The starting design was an antibody Fv set against the plasmid stabilization system protein ParE, covering a helical surface and an adjoining strand. All structures and binding effects described here were predicted by computation, and none was measured.

Target: MDNTFTIEYLPLAEEDIKTIFDYIRIDDPNTAVKILDQFDKKIDLLTNFPYMGAVPRDPYIAQMKYRFLVVETFLVFYVVMEELNKVEIRRVFNSKQKYDAFL

Starting design: VH: EVQLQQSGAELVRAGSSVKMSCKASGYTFTNKAINWVKQRPGQGLEWIGYIRPSNGETKYNEKFKGKTTLTVDKSSSTAYMQLRSLTSEDSAVYFCARGLRRILPDPFDYWGQGTTLTVSS VL: DIQMTQTTSSLSASLGDRVTISCRASQDIDNYLNWYQQKPDGTVKLLIYYASILHSGVPSRFSGSGSGTDYSLTISNLEQEDIATYFCQQSYELPLTFGGGTKLEIK

Folding the sequences together gives this model.
């Protein structure tokens, strides 16, 4: 109703985060938990600041209205659906991945 | 300071229904799931289910499916649990509890004070 | 459903003691194991999650350990405020399930 946005995750974004957690916790469970906390903390900011994420330089990705947050070495791709007052978390990739094919 | 404030004790007749509330404050209500837990006197804890306030998605323990309905009111930051067709087996303390994280099955980091339900025959 | 077993339902210990509470899962739960404290007045607090991670604000005398099916909560240097019932809970799969609880009393 006000300027606050509802945060929703696509199933693929949930799977991406779970995969990251499962990979890291094999060797470093404390770091894996800390990264989940960082994802939650940064994504929660989108409730009040939905446009705080960067716009990708790739014109195809930018054309699709994607923005992203940086969490450690990971990129959280999302879109703002202003008419629904919703932020939709679409994918999470390592910054070293070639993610444009998967968006 | 995250708080979950539950409605007061209920004394109800067998066969009727009851609806109890859990008002959240100190955080963005739509960002965390609300879980419900049953505790019979002197016994352990049973998970009833959760609701995601953002979209109304629910998951129920199969044991409680058909017995319970979980709902939310986003405008008042309040979660509700309705129990129907009450029997003496439903007499218990019922807790609401917030999930720590949005995505993974996670611990419950904050709990309400509990609502005592007594079902009389 | 995954069954969680706390075989010790009640423990008595003295102030300053080290106490260990055990919890066993009916299958491997991959460290998705949480510990809760329920005080005599009924209030419930999270102590430990993911088997060994101390929740914010919980005293360091609490620690968790274990893997696979066998987990433990340890309280070192027992204090009066530690009188409570302690529950383990698995968060590996739905439905979420709790152990039967271990009531801790101080002599």
């Amino acid at each position: 109703m006000d300027n606050t946005f509802t945060i929703e995750y696509l199933p693929l974004a949930e799977e991406d985060i779970k995969t990251i957690f499962d990979y890291i916790r094999i060797d470093d469970p404390n770091t894996a938990v800390k990264i989940l906390d960082q994802f939650d903390k940064k994504i929660d900011l989108l409730t009040n600041f939905p446009y705080m994420g960067a716009v990708p330089r790739d014109p195809y990705i930018a054309q699709m209205k994607y923005r992203f947050l940086v969490v450690e070495t990971f990129l959280v791709f999302y879109v703002v659906m202003e008419e629904l007052n919703k932020v939709e978390i679409r994918r999470v990739f390592n910054s070293k991945q070639k993610y444009d094919a998967f968006l | 300071e995250v708080q979950l404030q539950q409605s007061g004790a209920e004394l109800v007749r067998a066969g009727s229904s009851v609806k109890m509330s859990c008002k959240a404050s100190g955080y963005t209500f739509t960002n965390k799931a609300i879980n419900w837990v049953k505790q019979r006197p002197g016994q352990g804890l049973e998970w009833i289910g959760y609701i995601r306030p953002s979209n109304g998605e629910t998951k129920y323990n199969e044991k409680f499916k058909g017995k319970t309905t979980l709902t939310v009111d986003k405008s008042s930051s309040t979660a509700y649990m309705q129990l129907r067709s009450l029997t003496s087996e439903d007499s218990a303390v019922y807790f609401c509890a917030r999930g720590l994280r949005r995505i993974l099955p996670d611990p419950f980091d904050y709990w309400g004070q509990g609502t005592t339900l007594t079902v009389s025959s | 459903d995954i069954q969680m077993t706390q075989t010790t339902s009640s423990l008595s210990a003295s102030l300053g003691d080290r106490v260990t509470i055990s919890c066993r899962a009916s299958q491997d739960i991959d460290n998705y194991l949480n510990w809760y404290q329920q005080k005599p007045d009924g209030t419930v607090k999270l102590l430990i999650y993911y088997a060994s991670i101390l929740h914010s604000g919980v005293p360091s005398r609490f620690s968790g350990s274990g893997s696979g099916t066998d987990y433990s909560l340890t309280i070192s240097n027992l204090e009066q405020e530690d009188i409570a019932t302690y529950f383990c809970q698995q968060s590996y799969e739905l439905p979420l399930t709790f152990g039967g609880g271990t009531k801790l009393e101080i002599k």

Binder residues are marked HC (heavy chain) or LC (light chain), and unmarked residues belong to the target. Numbering runs sequentially along each chain.

CDR-H3 occupied the middle of the site. HC Arg101 paired with Asp37 and rested on Leu36, while HC Arg102 lay along Ile7 and Tyr9. HC Ile103 covered Tyr9, Glu14 and Ile17, and HC Leu104 met Lys18 and Leu36. To one side, HC Asn31 hydrogen-bonded to Asp44 and Thr47, and HC Asn55 touched Glu8. To the other, LC Asp30 paired with Arg25, LC Tyr32 and LC Tyr50 leaned on Phe21, and LC Tyr49 and LC Ile53 sat against Val33.

## Variant 1: HC T28H

The edit HC T28H, in CDR-H1, was computed to be favorable. Threonine had only grazed Thr47, whereas histidine settled against it and hydrogen-bonded to Asn48, probably because the ring carried a polar group farther toward the helix. Elsewhere, HC Lys32 formed salt bridges with Asp40 and Asp44, and LC Tyr49 gained a hydrogen bond to Asp37. The edit was carried forward.

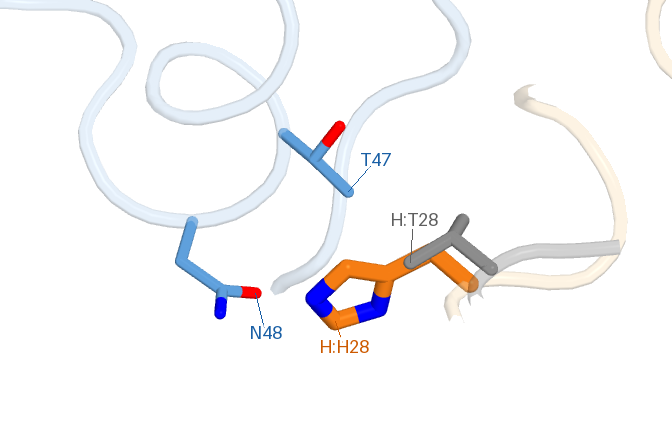
HC T28H beside Thr47 and Asn48, with the old side chain in gray, the new one in orange and target residues in blue. Here and below, any dashes link polar atoms that lie close in one sampled model; the description keeps to bonds found in a majority of the models.

## Variant 2: HC K32Q / LC I53Y

Together, HC K32Q / LC I53Y were computed to be strongly unfavorable, and neither was kept. The neutral glutamine in CDR-H1 gave up the salt bridges to Asp40 and Asp44 and found no lasting partner, while its neighbor HC Asn31 lost the hydrogen bond to Thr47. In CDR-L2, the bulkier tyrosine retained Val33 but let go of Asn30. Removing a positive charge beside an acidic helix was a plausible cost, although either edit could have contributed.

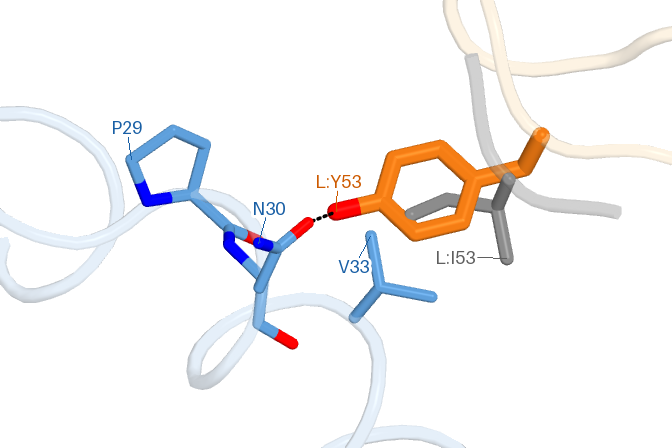
LC I53Y with Pro29, Asn30 and Val33 of the target.

## Variant 3: HC S54F / LC D30N

HC S54F / LC D30N was computed to be unfavorable by a wide margin and was dropped. In CDR-H2, serine had scarcely reached Ile7 and Glu8, and phenylalanine now lay against Thr6 and Glu8. HC Arg52 also gained a salt bridge to Glu14. In CDR-L1, asparagine made a backbone hydrogen bond with Arg25 but could not replace the aspartate's salt bridge. The penalty may have come from that lost pairing, from an aromatic ring against polar strand residues, or from both.

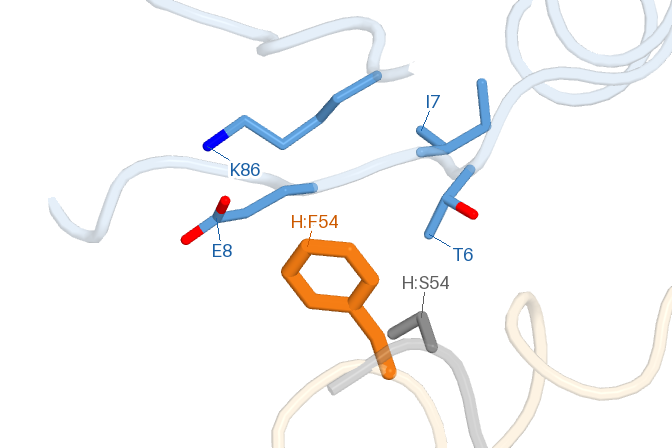
HC S54F with Thr6, Ile7, Glu8 and Lys86 of the target.

## Variant 4: HC K32R/R102M

The computed effect of HC K32R/R102M was essentially neutral, so variant 1 remained the best design so far. HC Arg32 kept the salt bridge to Asp44 but not to Asp40, which paired with HC Arg101 instead. In CDR-H3, methionine surrendered the arginine's hydrogen bond to the Ile7 backbone, stayed against Ile7 and Tyr9, and extended to Ile43 and Asp44. Broader packing may have offset the polar losses, which included the bond from LC Tyr49 to Asp37.

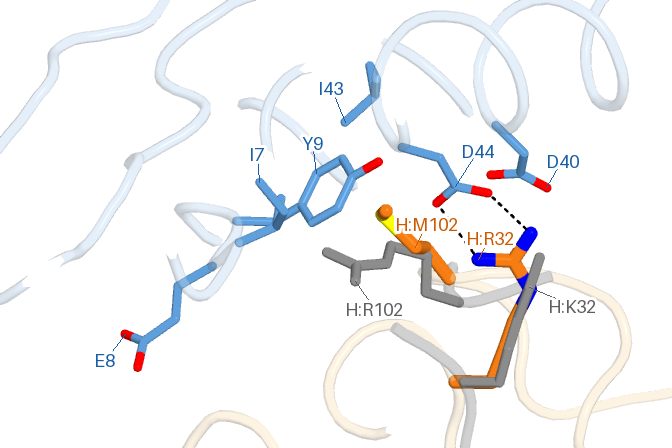
HC K32R/R102M with Ile7, Tyr9, Asp40, Ile43 and Asp44 of the target.

## Variant 5: HC N31D / LC Y50I

The variant HC N31D / LC Y50I was computed to be unfavorable and was set aside. Asparagine had hydrogen-bonded to Thr47, whereas aspartate placed a negative charge near Asp44. Repulsion could explain why the rest of CDR-H1 loosened, with HC His28 losing Asn48 and HC Lys32 losing its salt bridges. In CDR-L2, isoleucine still met Phe21 but lacked the tyrosine's contact with Val33 and its hydrogen bond to Arg25, so both edits were suspect.

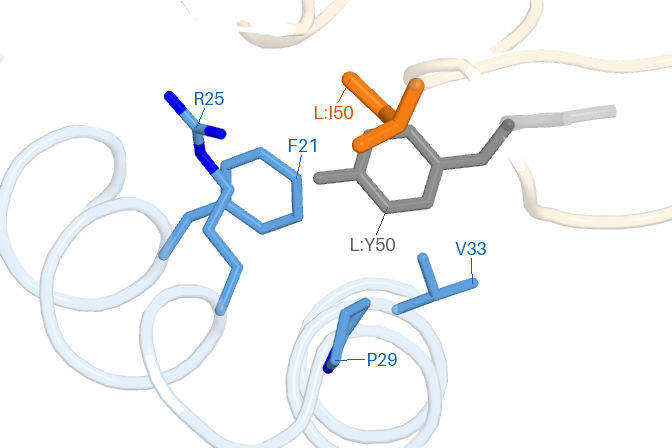
LC Y50I with Phe21, Arg25, Pro29 and Val33 of the target.

## Variant 6: HC K32R/I103V

HC K32R/I103V was computed to be favorable, and both edits entered the best design so far. Valine, one carbon smaller than isoleucine, covered the same Tyr9, Glu14 and Ile17. As in variant 4, HC Arg32 paired with Asp44 and HC Arg101 took over Asp40, but here HC Arg101 also hydrogen-bonded to the Leu36 backbone. The smaller side chain may have let CDR-H3 seat more closely, though it was not tested alone.

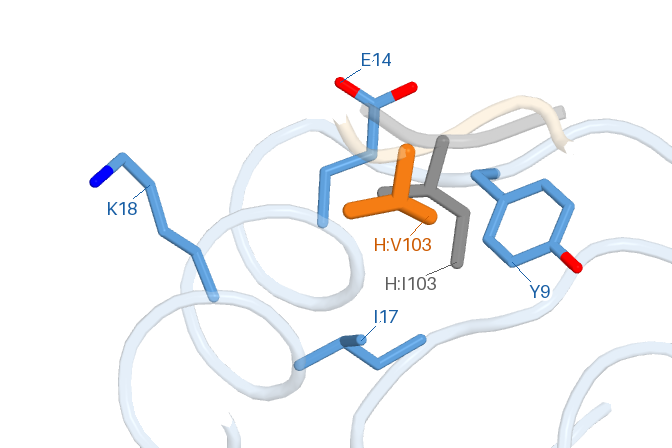
HC I103V with Tyr9, Glu14, Ile17 and Lys18 of the target.

## Variant 7: HC T30N/S54F

The pair HC T30N/S54F was computed to be strongly unfavorable and was not retained. In CDR-H1, threonine had only brushed Thr6, and asparagine made no stable contact. Phenylalanine forfeited the hydrogen bond that HC Ser54 now made to Glu8 and lay against Pro11 and Glu14 instead, while HC Arg101 lost its bond to the Leu36 backbone. This second large setback involving HC Phe54 suggested that the position suited a small polar residue, although another edit accompanied it each time.

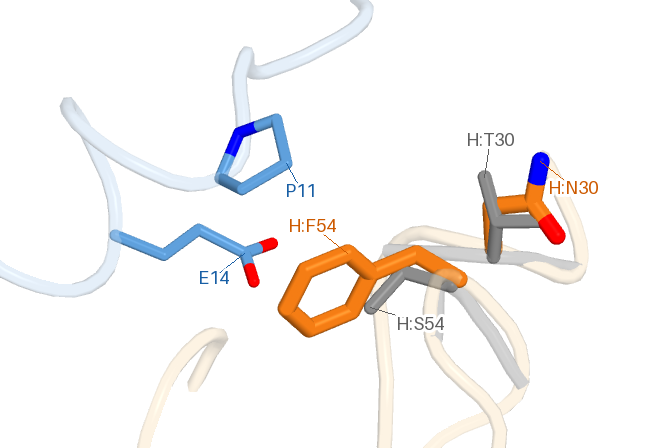
HC T30N/S54F near Pro11 and Glu14 of the target, with the old binder laid onto the new pose.

## Variant 8: HC R101E/V103Y

HC R101E/V103Y was computed to be highly unfavorable and was discarded. The complex could not be modelled reliably, so only the old contacts offered clues. HC Arg101 had paired with Asp37 and Asp40, where a glutamate would be expected to meet repulsion. Tyrosine may also have been too large for the space valine filled against Tyr9, Glu14 and Ile17.

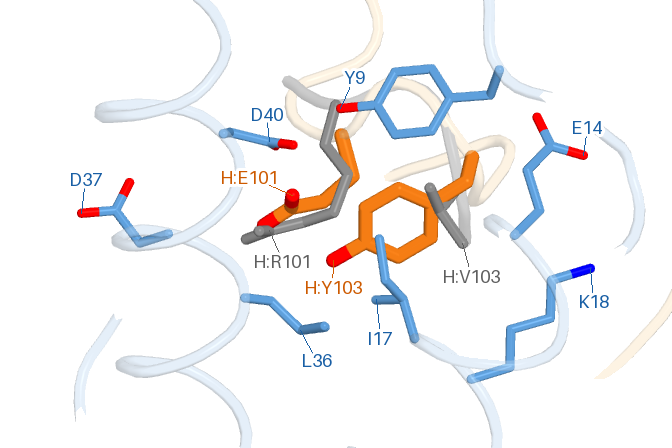
HC R101E/V103Y with Tyr9, Glu14, Ile17, Leu36, Asp37 and Asp40 of the target.

## Variant 9: HC N55S/P105L

The edits HC N55S/P105L were computed to be favorable, and both were carried forward. Their own contacts did not explain the gain. Serine in CDR-H2 skimmed Glu8 as asparagine had, and neither proline nor leucine in CDR-H3 engaged the target steadily. However, HC Arg102 gained packing against Ile7 and a salt bridge with Asp44. Because proline restricts the backbone, its removal might have allowed the loop to adjust.

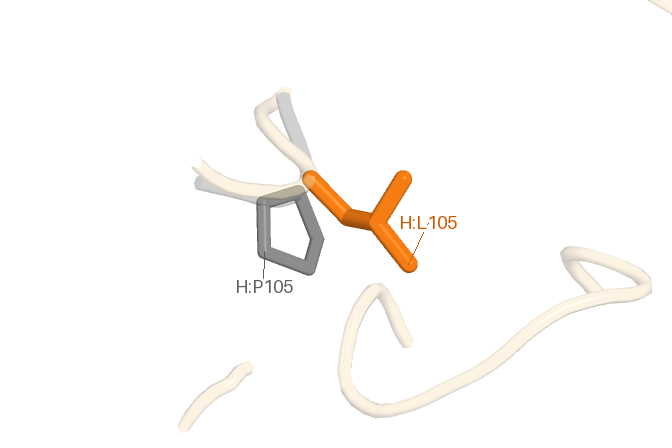
HC P105L, with no target residue close enough to be drawn.

## Variant 10: HC H28T/R102M

HC H28T/R102M was computed to be strongly unfavorable, leaving variant 9 as the best design so far. Reverting to threonine removed the hydrogen bond to Asn48 and most of the contact with Thr47. Methionine lay against Tyr9, Phe39 and Asp40 without the arginine's Ile7 contact or Asp44 salt bridge, and HC Leu104 slipped off Leu36. Since histidine alone had helped in variant 1, its removal probably accounted for some of the decline.

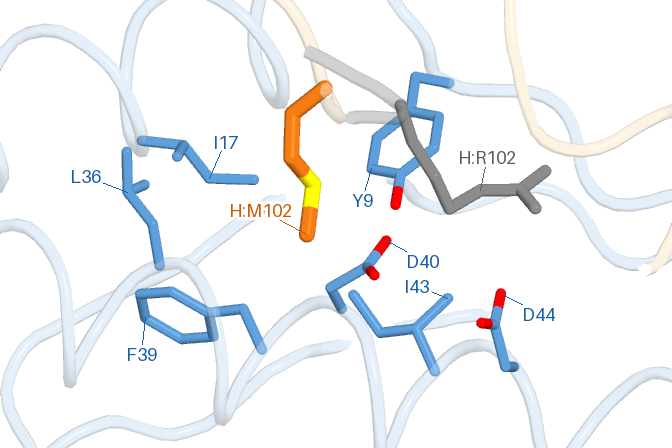
HC R102M with Tyr9, Phe39, Asp40, Ile43 and Asp44 of the target.

## Variant 11: HC R102M/D106G

The combination HC R102M/D106G was computed to be favorable and became the best design so far. Methionine kept the arginine's contacts with Ile7, Tyr9 and Asp40, and traded its salt bridge for packing against Ile43 and Asp44. HC His28 and HC Asn31 gained hydrogen bonds to Asp44 as HC Arg32 released it. HC Leu104 left Phe21 and took over Ile17 from HC Val103.

Neither aspartate nor glycine at HC position 106 held the target, but glycine may have helped by loosening the loop or removing negative charge near an acidic surface. HC R102M had now appeared in neutral, unfavorable and favorable variants, so it could not be credited alone.

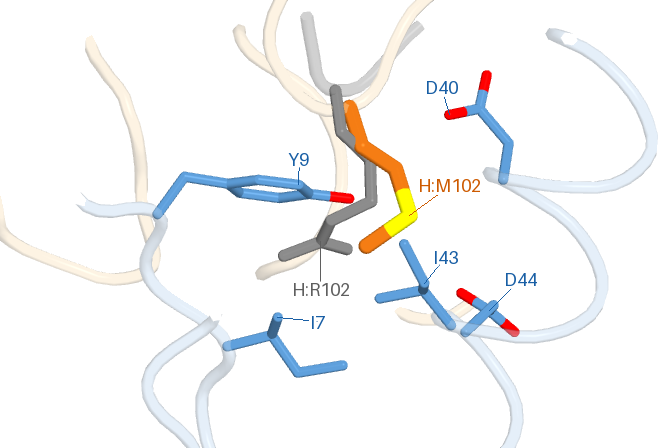
HC R102M with Ile7, Tyr9, Asp40, Ile43 and Asp44 of the target.

## Variant 12: LC D30W/Y50P

LC D30W/Y50P was computed to make little difference and was not adopted. Tryptophan kept the backbone hydrogen bond with Arg25 and lost the salt bridge, but it also removed a negative charge close to Asp22, so the effects may have cancelled. Proline retained Val33 and gave up Phe21, while HC Val103 regained Ile17. Such tolerance cautioned against blaming variants 3 and 5 simply on contacts lost at these LC positions.

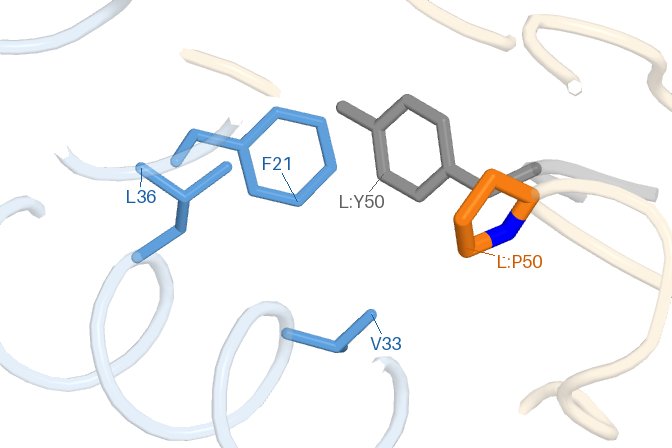
LC Y50P with Phe21, Val33 and Leu36 of the target.

## Variant 13: HC N31D / LC Y32R

HC N31D / LC Y32R was computed to be very unfavorable and was rejected. Aspartate again faced Asp44, forfeiting hydrogen bonds to it and to Thr47, and HC His28 again lost Asn48. In CDR-L1, tyrosine had hydrogen-bonded to Lys18 and Asp22 while lying against Phe21 and Arg25. Arginine kept Phe21 and paired with Asp22, but brought positive charge close to Arg25. Each edit thus set like charges side by side, a likely source of the penalty.

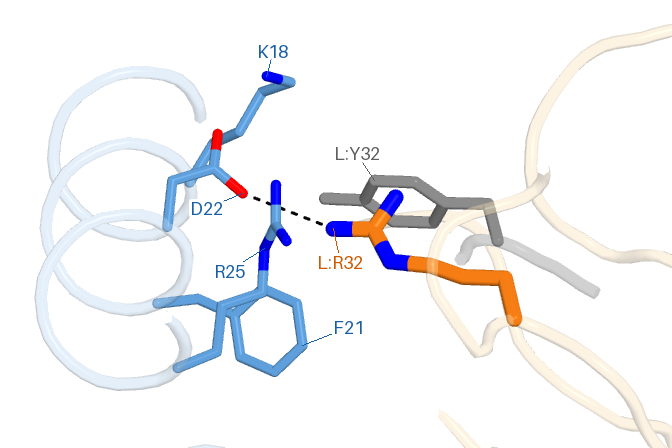
LC Y32R with Lys18, Phe21, Asp22 and Arg25 of the target.

## Variant 14: HC R32K

The single edit HC R32K was computed to be about neutral, and arginine stayed. By this stage it made only glancing contact with Asp40 and Asp44, and lysine formed no persistent contact. The exchange preserved the charge and apparently had little to disturb.

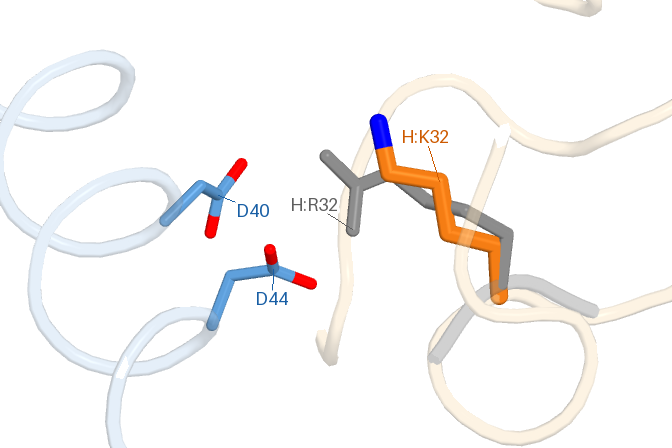
HC R32K with Asp40 and Asp44 of the target.

## Variant 15: HC R32N

At the same position, HC R32N was computed to be unfavorable and was not kept. Like lysine, asparagine lost the arginine's faint contact with Asp40 and Asp44, but it also removed the positive charge. The comparison suggested that attraction to the acidic helix mattered even without a stable salt bridge. Shifts in CDR-H3 may have contributed too, as HC Met102 lost Asp44 and Ile17 passed from HC Leu104 to HC Val103.

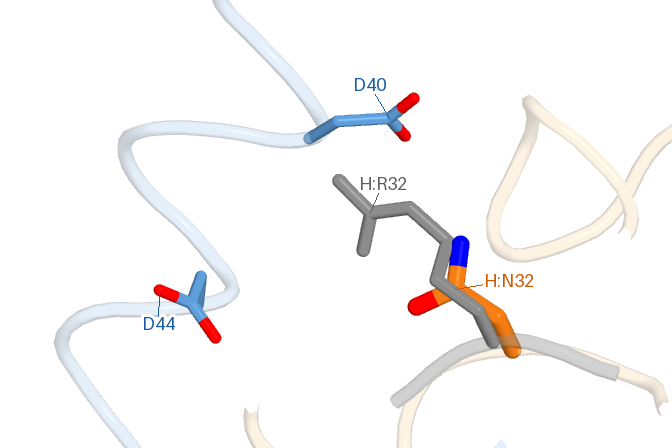
HC R32N with Asp40 and Asp44 of the target.

## The final design and the target's preferences

The best design overall was variant 11, carrying HC T28H/K32R/N55S/R102M/I103V/P105L/D106G and an unchanged LC. Its binding was computed to be far more favorable than that of the starting design, and its interface was predicted with confidence.

Final design: VH: EVQLQQSGAELVRAGSSVKMSCKASGYHFTNRAINWVKQRPGQGLEWIGYIRPSSGETKYNEKFKGKTTLTVDKSSSTAYMQLRSLTSEDSAVYFCARGLRMVLLGPFDYWGQGTTLTVSS VL: DIQMTQTTSSLSASLGDRVTISCRASQDIDNYLNWYQQKPDGTVKLLIYYASILHSGVPSRFSGSGSGTDYSLTISNLEQEDIATYFCQQSYELPLTFGGGTKLEIK

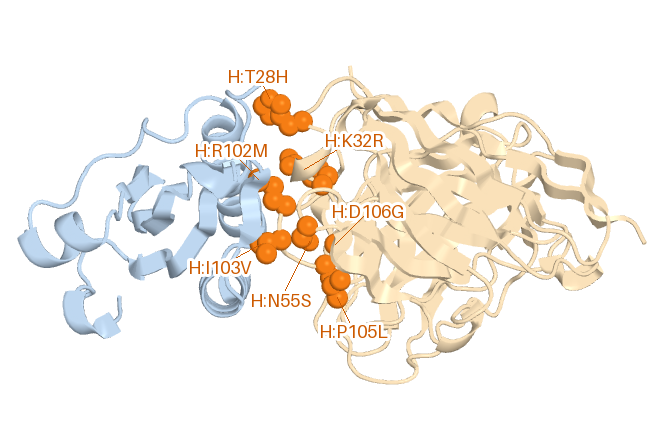
The whole final complex, with the target in pale blue, the binder in pale orange and side chains that differ from the start as orange spheres.

The predictions favored meeting the helix that bears Asp37, Asp40 and Asp44 with positive charge and hydrogen-bonding groups: HC Arg101, arginine or lysine at HC position 32, and HC His28 and HC Asn31 reaching Asp44, Thr47 and Asn48. Around Ile7, Tyr9, Ile17, Leu36 and Ile43, they favored aliphatic side chains, with a compact HC Val103 beside HC Leu104. HC position 102 suited a long, flexible residue, either arginine or methionine, and the nearby loop positions may have mattered without touching the target. On the LC side, LC Tyr32 offered a ring to Phe21 and a hydroxyl to Lys18 and Asp22, while LC Tyr49 and LC Ile53 covered Val33. LC positions 30 and 50 appeared more forgiving.

The predictions argued against removing the positive charge at HC position 32. On the less certain evidence of paired edits, they also disfavored acidic residues at HC positions 31 and 101, arginine at LC position 32, and large aromatic rings at HC positions 54 and 103 or LC position 53.